# Two Helices Against a Dehydrogenase Domain, Mutant by Mutant

The target is a bacterial UDP-glucose/GDP-mannose dehydrogenase C-terminal domain-containing protein.

Target sequence: MPFYPGPGLGGHCLPSDPHYLSWKVRLAGYEPRFIAFADEINRQMPAYVVGLLADALNDRSRALRGSRILVLGVAYKPNVGDTRDSPALEILETLARKGAQVEYHDPLVPAVQVGATTLRSIAWSAAALGGRDVVLVVTPHDGYDWKAIVRDARLVVDTRNATGGLTPVPPNVIRL

Starting binder: MEKEEDIEKLERIFDKAEWFLGLPIRRELKKNGKGSDEEVEKEYQKVMSELEKDHEMLIKILQ

Computed backbone of the complex, before any changes:
Amino acid sequence: MPFYPGPGLGGHCLPSDPHYLSWKVRLAGYEPRFIAFADEINRQMPAYVVGLLADALNDRSRALRGSRILVLGVAYKPNVGDTRDSPALEILETLARKGAQVEYHDPLVPAVQVGATTLRSIAWSAAALGGRDVVLVVTPHDGYDWKAIVRDARLVVDTRNATGGLTPVPPNVIRL
Amino acid sequence: MEKEEDIEKLERIFDKAEWFLGLPIRRELKKNGKGSDEEVEKEYQKVMSELEKDHEMLIKILQ
Repeated sequence: MPFYPGPGLGGHCLPSDPHYLSWKVRLAGYEPRFIAFADEINRQMPAYVVGLLADALNDRSRALRGSRILVLGVAYKPNVGDTRDSPALEILETLARKGAQVEYHDPLVPAVQVGATTLRSIAWSAAALGGRDVVLVVTPHDGYDWKAIVRDARLVVDTRNATGGLTPVPPNVIRL
Repeated sequence: MEKEEDIEKLERIFDKAEWFLGLPIRRELKKNGKGSDEEVEKEYQKVMSELEKDHEMLIKILQ
């Protein structure tokens, strides 16, 4: 992807905040090359995460369709309750569209809209973790106990290195 | 009011990059037979340093 003023300005960026900010600062004479690059990469990562998750399930002889998936954290960053521009929302929607049985937990976000469906944060329990085929970590809020999560889950796919303090890498953890 | 909204939007972009950027870095390193946690952290700091320069300049322009 070329930097501004290339095709990225006319793309299907959702929302258009990076385009607006880039345009505004270019009028002041500054070319924001790295912020536009970071935004483009962030837009691509939800689909990439879903693909890696599907591959991980496939390596265990499980289709993504019908798999029970628990997403941990749906805020756009840790320790806030704000889901605007959160990559977790696109991940949830894509997993649901592909036929997975997707649920989420987030202590700061009680409900989210995924397509036409309202999902509610599940109640936290060891049984909730162990009852899913995979636990996908997206937003690592401070309150999560990663040692306990890895103990209780069948498979953990970690997109944030939230489990990085567990060495050696536990056998049921895939760090992306 | 408009300045405050622009600054908030910029902070969201940086916050997302800070939290999500490790994934594409590891993906690119793996293409070259790399991708250890140390290698990812080294590249992450290089990219974040450049993003921080953009962030500082954009804050000055938007204020």

Every structure and every binding outcome below is computed from predicted models; nothing here was measured.

## 1. Leu23, Leu58, Ile61 and Leu62

Rate Leu23→Val on the binder's helix 1, combined with Leu58→Phe, Ile61→Val and Leu62→Val on its helix 2: helps, hurts, or neutral?

Result: Hurts, by prediction. The mutant ranks below the starting binder, so none of its mutations is carried forward. In the start, Leu23 packs against the target's Met45, Thr159 and Leu176, while Leu58, Ile61 and Leu62 cover a patch around the target's Val25 and Tyr30. The model doesn't settle on a reliable placement for the mutant, so its new contacts can't be read. One possible reason is that three of the four mutations shorten a greasy side chain, leaving less surface to bury.

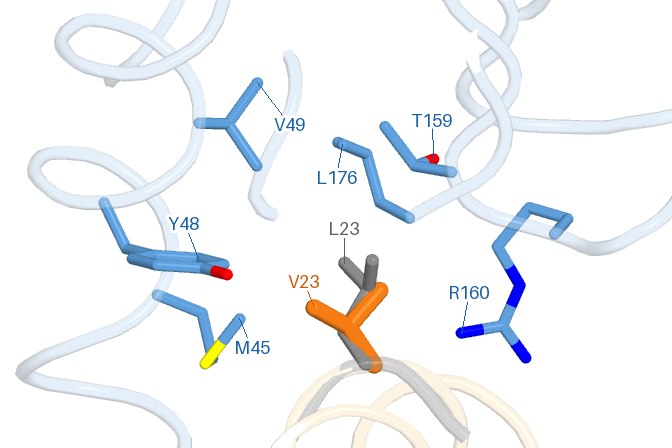
Leu23→Val beside target residues Met45, Thr159 and Leu176, with the old side chain in gray, the new one in orange and the target in blue. Dashes in these pictures mark polar contacts in a single prediction; the text goes by what most predictions agree on, which may be fewer bonds.

## 2. Phe14, Trp19 and Leu58

After Phe14→Tyr and Trp19→Tyr on helix 1 and Leu58→Glu on helix 2, how well does this binder bind?

Result: Probably much better than before. All three mutations are carried forward, and this mutant becomes the current lead. Leu58 packs on the target's Val25, Tyr30 and Ile35. Glu58 still packs on Tyr30 and Ile35, and its side chain adds H-bonds to the target backbone at Arg33, Phe34 and Ile35. Tyr19 gives up Trp19's contact with target Pro78 but gains an H-bond to Thr159, and Tyr14 reaches Phe34 and Ala38 as well as Ile35. The likely gain is polar: Glu and Tyr can form H-bonds that Leu and Phe side chains can't. The three mutations arrive together, so their shares can't be separated.

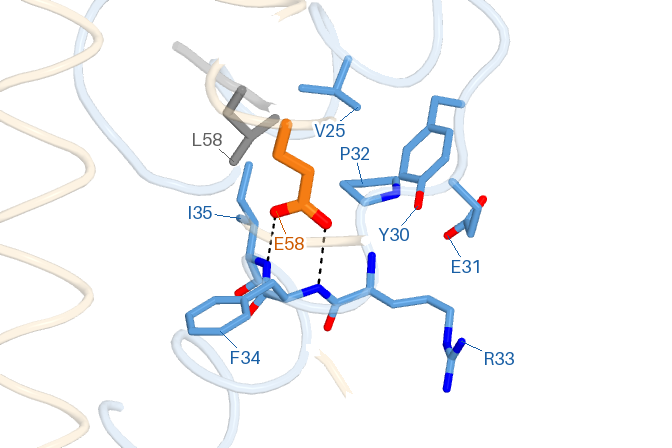
Leu58→Glu beside target residues Tyr30, Arg33, Phe34 and Ile35.

## 3. Tyr19, Leu23, Arg27 and Asp54

Is the combination of Tyr19→Trp, Leu23→Ile and Arg27→Lys on helix 1 with Asp54→Glu on helix 2 likely to make the binder stickier toward the target?

Result: No, likely far less sticky. The current lead stands. Tyr19 H-bonds to the target's Thr159 and packs on Pro87; Trp19 loses both contacts and leans on Pro78 and Pro140 instead. Arg27 H-bonds to target Tyr48 and packs on Leu52, whereas Lys27 only grazes Tyr48. Glu54 keeps Asp54's salt bridge with target Arg33 but drops the H-bond to Tyr30. Ile23 actually picks up Met45 and Tyr48. The lost H-bonds are a plausible cause, though no single mutation can be blamed.

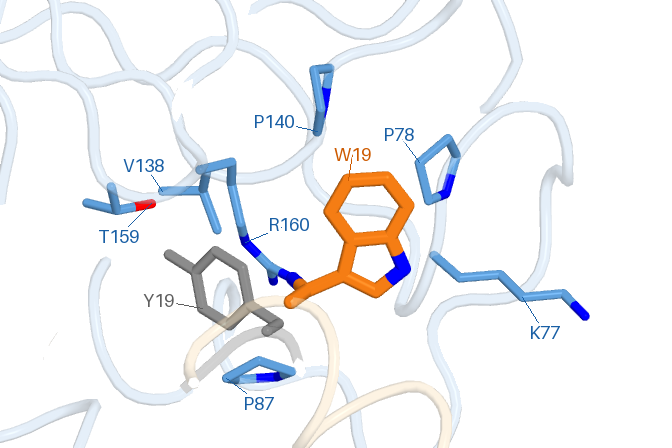
Tyr19→Trp beside target residues Pro78, Pro87, Pro140, Thr159 and Arg160.

## 4. Ala17, Phe20, Pro24 and His55

I need a binder at least as good as the current lead. Does the mutant with Ala17→Val, Phe20→Tyr and Pro24→Leu on helix 1, plus His55→Tyr on helix 2, clear that bar?

Result: Yes, and it is predicted to surpass it by a wide margin. All four mutations are carried forward into a new lead. Val17 packs on the target's Phe34, Phe37 and Ala38, where Ala17 touched Ala38 and Ile41 and made a backbone H-bond to Asn42. Leu24 adds Ile41 to Pro24's contacts with Met45 and Tyr48. Tyr20 keeps most of Phe20's neighbors, losing only Val49, and Tyr55 stays on Phe34 as His55 did. The bulkier Val and Leu probably fill this greasy surface better, but the four mutations are not tested separately.

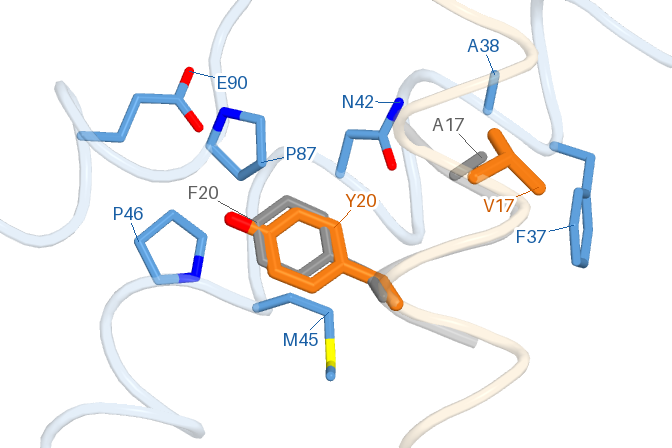
Phe20→Tyr and Ala17→Val beside target residues Phe37, Ala38, Asn42, Met45 and Pro46.

## 5. Asp6, Leu51 and Met57

Does the mutant with Asp6→Ala on helix 1 and Leu51→Ile and Met57→Ile on helix 2 hold on to the target more tightly?

Result: Seemingly not; its grip is predicted to loosen. The lead is unchanged. Asp6 forms a salt bridge with the target's Lys24 and packs on Leu21, while Ala6 has no charge to offer and only brushes Leu21. Ile51 trades Leu51's contact with target Arg33 for one with Phe34, keeping Phe37. Ile57 stays on Tyr30, as Met57 does. The missing salt bridge is the clearest loss, so it may account for part of the drop.

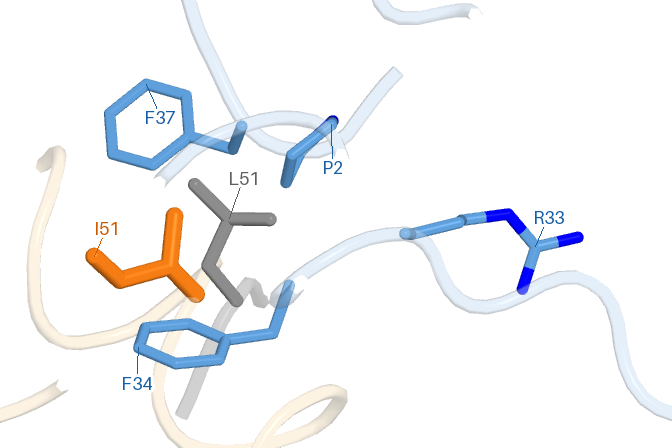
Leu51→Ile beside target residues Arg33, Phe34 and Phe37.

## 6. Asp6, Lys9, Leu23 and Ile61

Are Asp6→Phe, Lys9→Ser and Leu23→Met on helix 1, together with Ile61→Thr on helix 2, likely to strengthen binding?

Result: No, they probably weaken it a great deal. The lead carries on without them. Phe6 still packs on the target's Leu21 and Lys24 and adds Val25, but the salt bridge with Lys24 is gone. Lys9 has its own salt bridge, with target Asp85, and Ser9 loses it. Thr61 keeps Ala28 but lets go of Val25 and Tyr30. Met23 gains contacts with Val49 and Leu176. Two charge pairs vanish at once, which may outweigh the added packing.

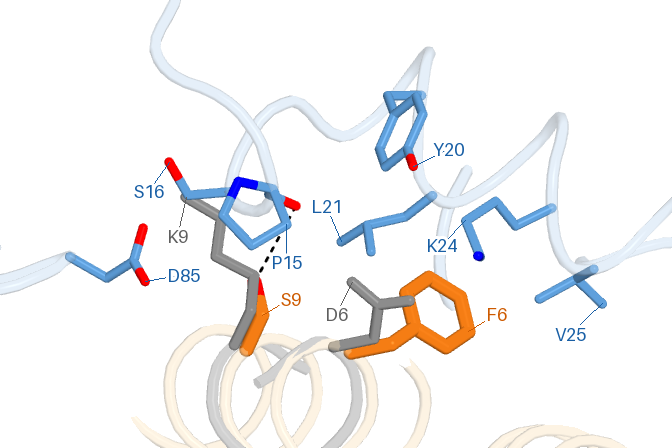
Lys9→Ser and Asp6→Phe beside target residues Leu21, Lys24, Val25 and Asp85.

## 7. Lys9, Val17, Leu51 and Met57

Rate Lys9→Tyr and Val17→Met on helix 1 with Leu51→Phe and Met57→Phe on helix 2: helps, hurts, or neutral?

Result: Hurts, according to the prediction, and the lead keeps its place. Tyr9 finds an H-bond to the target's His19 and still packs on Leu21 and Asp85, but it can't replace Lys9's salt bridge with Asp85. The other three look sound on paper: Met17 adds Ile41 and a backbone H-bond to Asn42, Phe51 adds Phe34, and Phe57 stays on Tyr30. The lost charge pair is one candidate cause; the remaining contacts don't explain the decline.

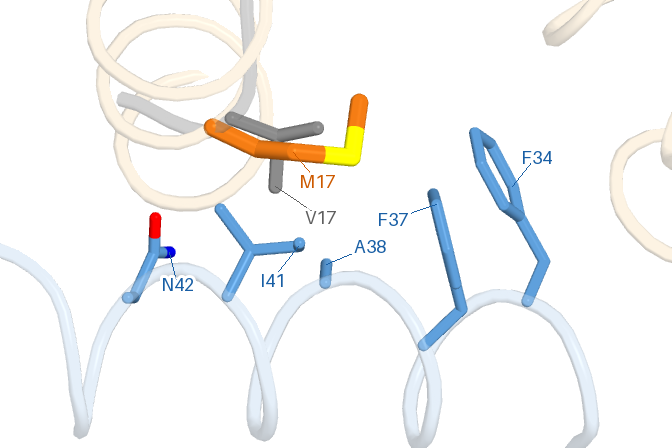
Val17→Met beside target residues Phe34, Phe37, Ala38, Ile41 and Asn42.

## 8. Ile13, Leu23 and Ser36

After Ile13→Met and Leu23→Ile on helix 1 and Ser36→Thr in the loop between the helices, how well does this binder bind?

Result: Probably less well than before, so the lead remains. Ile13 makes only light contact with the target, while Met13 packs on Pro18, Ile35 and Ala38 and gains a backbone H-bond to Asn42. Ile23 touches Met45, Tyr48 and Leu176 in place of Leu23's Thr159. Residue 36 has no lasting target contact in either form. Elsewhere, the binder's Lys16 loses its salt bridge with target Glu90. The local contacts mostly improve, so they don't explain the result.

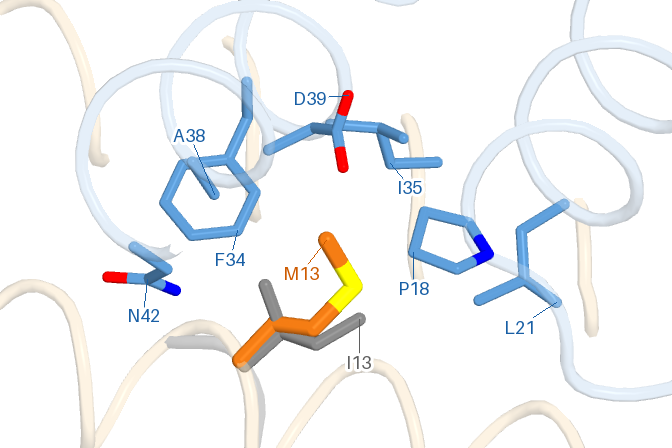
Ile13→Met beside target residues Pro18, Ile35, Ala38 and Asn42.

## 9. Asp15, Leu51 and Met57

Is the combination of Asp15→Ala on helix 1 with Leu51→Ile and Met57→Ile on helix 2 likely to make the binder stickier toward the target?

Result: No, likely less sticky. Nothing is carried forward. Ala15 still packs on the target's Tyr76, as Asp15 does, and Ile57 remains on Tyr30. Ile51 again swaps target Arg33 for Phe34 while holding Phe37. Further along helix 1, the unmutated Leu23 and Leu24 lose their contacts with Thr159 and Tyr48. These shifts are small, and the contacts give no firm reason for the drop.

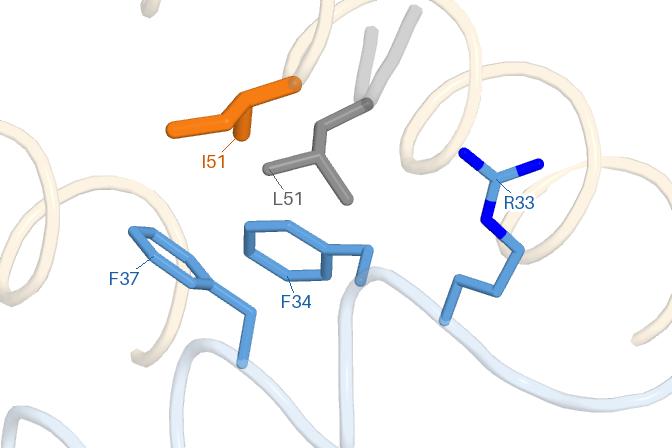
Leu51→Ile, in the company of Asp15→Ala and Met57→Ile, beside target residues Arg33, Phe34 and Phe37.

## 10. Asp15, Tyr20, Arg27 and Glu58

I need a binder at least as good as the current lead. Does the mutant with Asp15→Tyr, Tyr20→Leu and Arg27→Val on helix 1 and Glu58→Ile on helix 2 clear that bar?

Result: No, it is predicted to fall far short, and the lead stays put. Ile58 packs on the same five target residues as Glu58, from Val25 to Ile35, but loses every H-bond to the backbone of Arg33, Phe34 and Ile35. Val27 likewise loses Arg27's H-bond to target Tyr48. Leu20 drops Asn42 and Pro46, while Tyr15 gains Lys77 beside Tyr76. Losing polar contacts while keeping much of the greasy packing is a likely part of the problem.

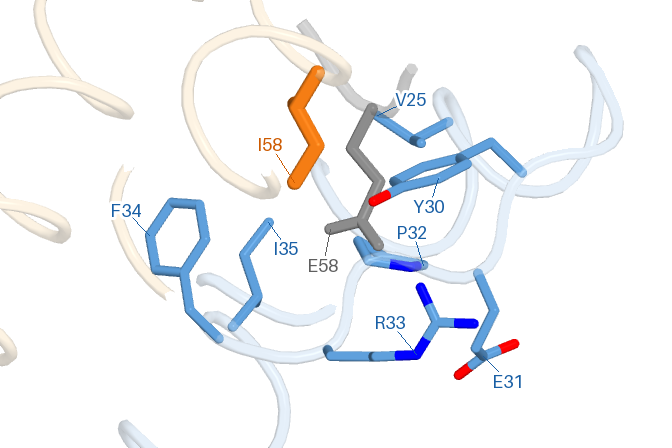
Glu58→Ile beside target residues Val25, Tyr30, Pro32, Arg33, Phe34 and Ile35.

## 11. Leu21, Asp54 and Glu58

Does the mutant with Leu21→Asn on helix 1 and Asp54→Lys and Glu58→Val on helix 2 hold on to the target more tightly?

Result: Seemingly not; its grip is predicted to loosen badly. The lead is retained. Leu21 packs on the target's Phe37 and Ile41, but polar Asn21 hardly meets Ile41. Asp54 pairs with target Arg33 and H-bonds to Tyr30; Lys54 has no lasting contact. Val58 loses Glu58's backbone H-bonds and nearly all its packing. Lys and Arg are both positive, so repulsion probably contributes at position 54, alongside the other losses.

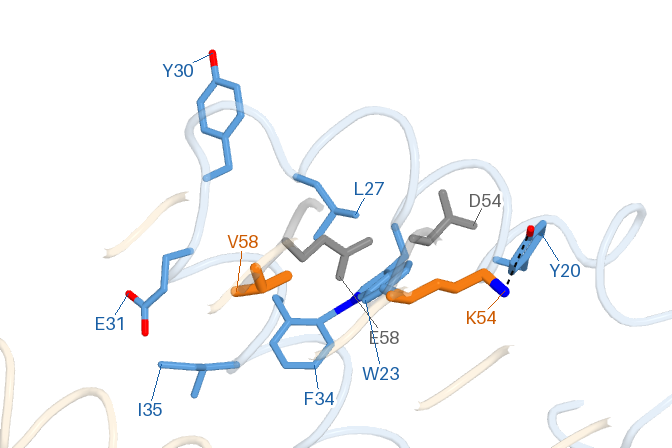
Glu58→Val and Asp54→Lys beside target residues Tyr30, Phe34 and Ile35.

## 12. Glu2, Arg12, Arg26 and Glu58

Are Glu2→Met, Arg12→Tyr and Arg26→Ser on helix 1, with Glu58→Pro on helix 2, likely to strengthen binding?

Result: No, they probably weaken it severely, and the lead is kept. In the lead, Glu2 H-bonds to the target's Tyr20, Arg12 forms a salt bridge with Asp85, Arg26 packs on Asn161 and Glu58 holds the backbone from Arg33 to Ile35. The mutant's placement is too uncertain to say what replaces these contacts. Proline tends to disrupt helices, so Glu58→Pro may well disturb helix 2, though the other three mutations could matter too.

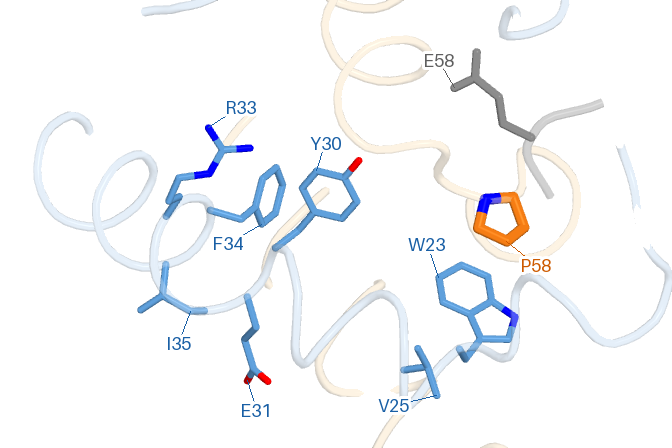
Glu58→Pro beside target residues Val25, Tyr30, Arg33, Phe34 and Ile35.

## 13. Leu10, Tyr19 and Leu51

Rate Leu10→Arg and Tyr19→Phe on helix 1 with Leu51→Ile on helix 2: helps, hurts, or neutral?

Result: Hurts, and by a large predicted margin. The lead survives. Leu10 packs on the target's Phe34 and Ile35, while Arg10 has no steady partner. Phe19 keeps Tyr19's packing on Pro87, Thr159 and Arg160 but not its H-bond to Thr159. Ile51 retains only Phe34. The whole binder also shifts on the target, and Asp6 loses its packing on Leu21 and Lys24. Putting a charged Arg where a greasy Leu sat is a plausible trigger, but not an isolated one.

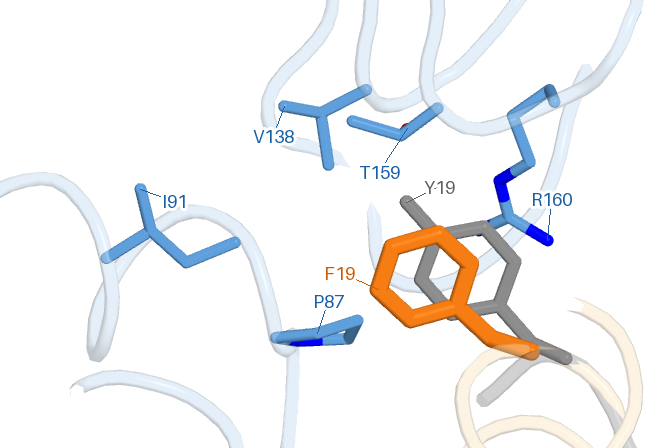
Tyr19→Phe beside target residues Pro87, Thr159 and Arg160, with the old binder laid onto the new pose.

## 14. Tyr19, Tyr20 and Arg27

After Tyr19→Asn, Tyr20→Glu and Arg27→Glu, all on helix 1, how well does this binder bind?

Result: Probably much less well than before, leaving the lead as it was. Asn19 just touches the target's Arg160, losing Pro87 and the H-bond to Thr159. Glu20 gains a salt bridge with Arg160 but abandons Asn42, Met45, Pro46 and Pro87. Glu27 still packs on Tyr48, without Arg27's H-bond or its contacts with Leu52 and Leu176. One new salt bridge probably can't repay that much lost packing.

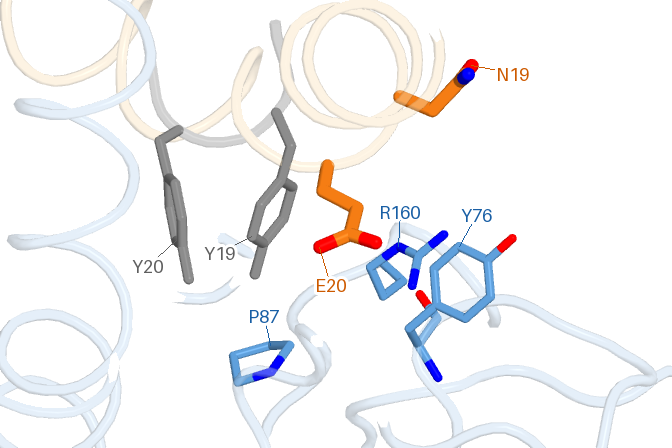
Tyr20→Glu and Tyr19→Asn beside target residues Pro87 and Arg160, with the old binder laid onto the new pose.

## 15. Leu10, Arg27 and Leu62

Is the combination of Leu10→Tyr and Arg27→Met on helix 1 with Leu62→Ile on helix 2 likely to make the binder stickier toward the target?

Result: No, likely less sticky, so the lead holds. Tyr10 keeps the target's Phe34 and Ile35 and adds Leu21. Met27 packs on the same Tyr48, Leu52 and Leu176 as Arg27 but lacks the H-bond to Tyr48. Ile62 keeps Lys24 and loses Leu21 and Val25. The missing H-bond and thinner packing at position 62 may both contribute.

## 16. Asp6, Lys9 and Leu62

I need a binder at least as good as the current lead. Does the mutant with Asp6→Glu and Lys9→Phe on helix 1 and Leu62→Ile on helix 2 clear that bar?

Result: No, the prediction puts it far short, and the lead is untouched. Glu6 keeps the salt bridge with the target's Lys24. Phe9 packs on Ser16, Pro18, Leu21 and Asp85 but loses Lys9's salt bridge with Asp85 and its H-bond to the backbone of Ser16. Ile62 stays on Leu21 and Val25 without Lys24. Phe has no charge to pair with Asp85, which is a likely weakness here.

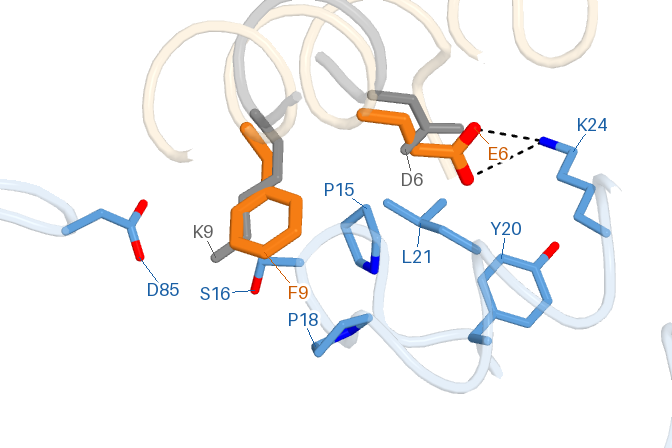
Lys9→Phe and Asp6→Glu beside target residues Ser16, Pro18, Leu21, Lys24 and Asp85.

## 17. Arg12, Tyr19, Arg26 and Arg27

Does the mutant with Arg12→Lys, Tyr19→Asn, Arg26→Ile and Arg27→Ala, all on helix 1, hold on to the target more tightly?

Result: Seemingly not; its grip is predicted to loosen greatly. The lead persists. Lys12 does well locally, with salt bridges to the target's Asp82 and Asp85. Asn19 H-bonds to Arg160 but loses Pro87 and Thr159, Ile26 slips off Asn161, and Ala27 keeps only Tyr48 packing. The smaller Asn and Ala side chains probably leave too little contact behind.

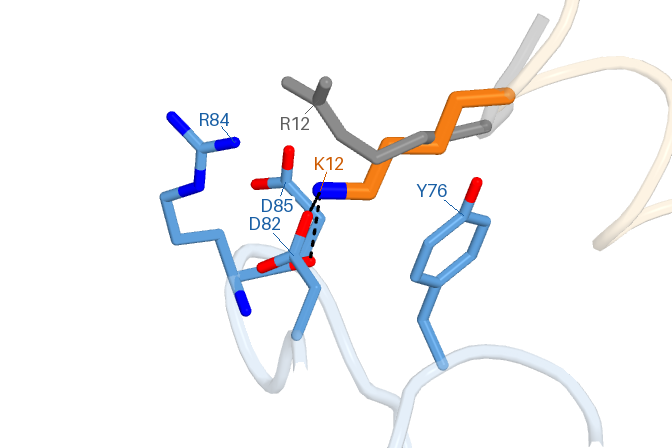
Arg12→Lys beside target residues Tyr76, Asp82, Arg84 and Asp85.

## 18. Asp6, Glu58 and Ile61

Are Asp6→Glu on helix 1 and Glu58→Asp and Ile61→Tyr on helix 2 likely to strengthen binding?

Result: No, they probably weaken it substantially, and the lead remains. Glu6 reproduces Asp6's contacts with the target's Leu21 and Lys24. Asp58 even keeps the H-bonds to the backbone of Arg33, Phe34 and Ile35, though it no longer packs on Val25. Tyr61 holds Tyr30 but loses Val25 and Ala28. Less greasy contact around Val25 may be part of the reason; the contacts don't fully explain so large a drop.

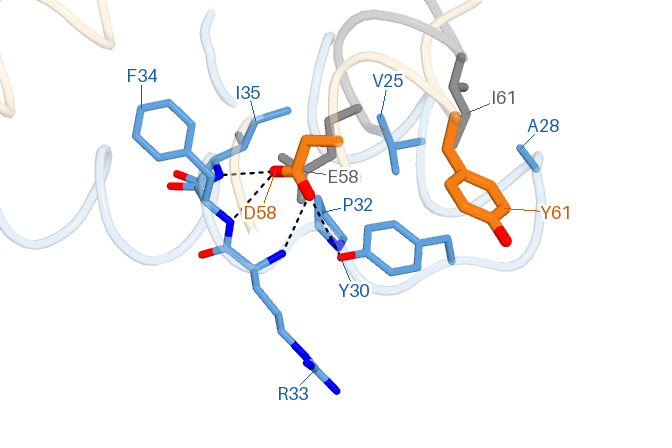
Glu58→Asp and Ile61→Tyr beside target residues Val25, Ala28, Tyr30, Phe34 and Ile35.

## 19. Val17, Leu21 and Arg27

Rate Val17→Met, Leu21→Tyr and Arg27→Tyr, all on helix 1: helps, hurts, or neutral?

Result: Hurts, with a large predicted loss, and the lead is not replaced. Met17 gives up the target's Phe37 for Ile41 and a backbone H-bond to Asn42. Tyr21 keeps Phe37 and Ile41 and adds an H-bond to the backbone of Pro5. Tyr27 packs only on Leu52, losing Tyr48 and Leu176. The loss of Arg27's contacts is the plainest deficit, but the mutations aren't separated.

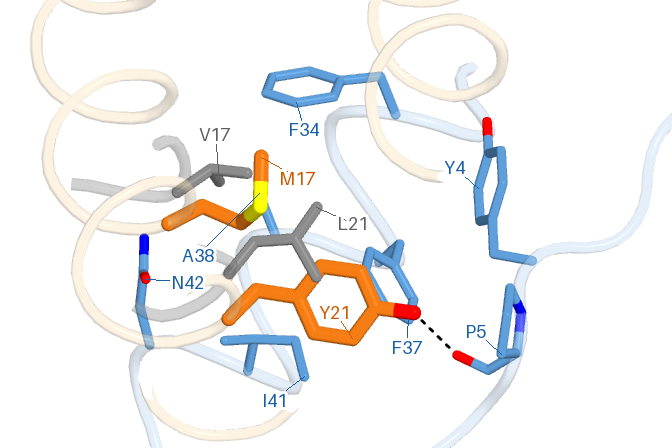
Val17→Met and Leu21→Tyr beside target residues Pro5, Phe34, Phe37, Ala38, Ile41 and Asn42.

## The best design

The best predicted binder is the mutant from section 4. It carries seven mutations relative to the start: Phe14→Tyr, Ala17→Val, Trp19→Tyr, Phe20→Tyr, Pro24→Leu, His55→Tyr and Leu58→Glu. It is predicted to bind far better than the starting design.

Final binder: MEKEEDIEKLERIYDKVEYYLGLLIRRELKKNGKGSDEEVEKEYQKVMSELEKDYEMEIKILQ

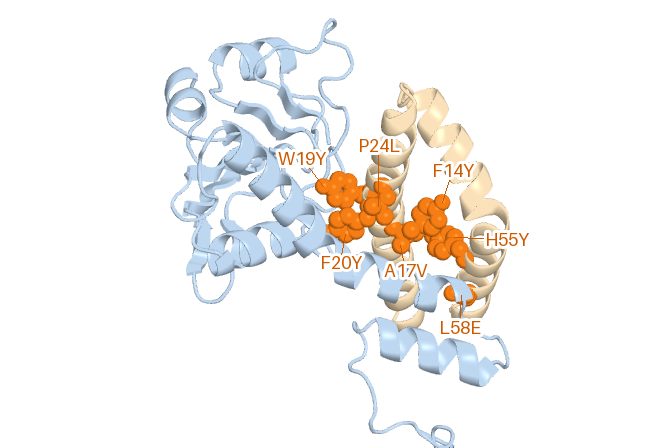
The whole final complex, with the target in pale blue, the binder in pale orange and the side chains that differ from the start as orange spheres.

## What this target wants from a binder

The predictions favor a greasy core with polar anchors around it. On helix 1, Leu10, Val17, Leu21 and Leu24 cover the target's surface from Phe34 to Tyr48; on helix 2, Leu51, Ile61 and Leu62 extend that cover toward Val25 and Tyr30. These positions favor medium-sized greasy side chains. Polar replacements at 10, 21 and 61 appear only in weaker mutants, but so do some greasy swaps, so shape may matter too.

Among the anchors, Glu58 suits the exposed backbone from Arg33 to Ile35. Every replacement tried there falls in a weaker mutant, including Asp, which keeps the H-bonds. Tyr19 combines packing with an H-bond to Thr159, and Trp, Phe and Asn all lose that H-bond. Arg27 is similar: none of its six replacements keeps the H-bond to Tyr48.

Charge should complement the target: negative at binder positions 6 and 54, facing Lys24 and Arg33, and positive at position 9, facing Asp85. What to avoid, on these predictions, is trading those anchors for plain packing, placing Lys opposite Arg33, or putting proline in helix 2. Because the mutations always come in groups, these remain preferences to test, not separate proven effects.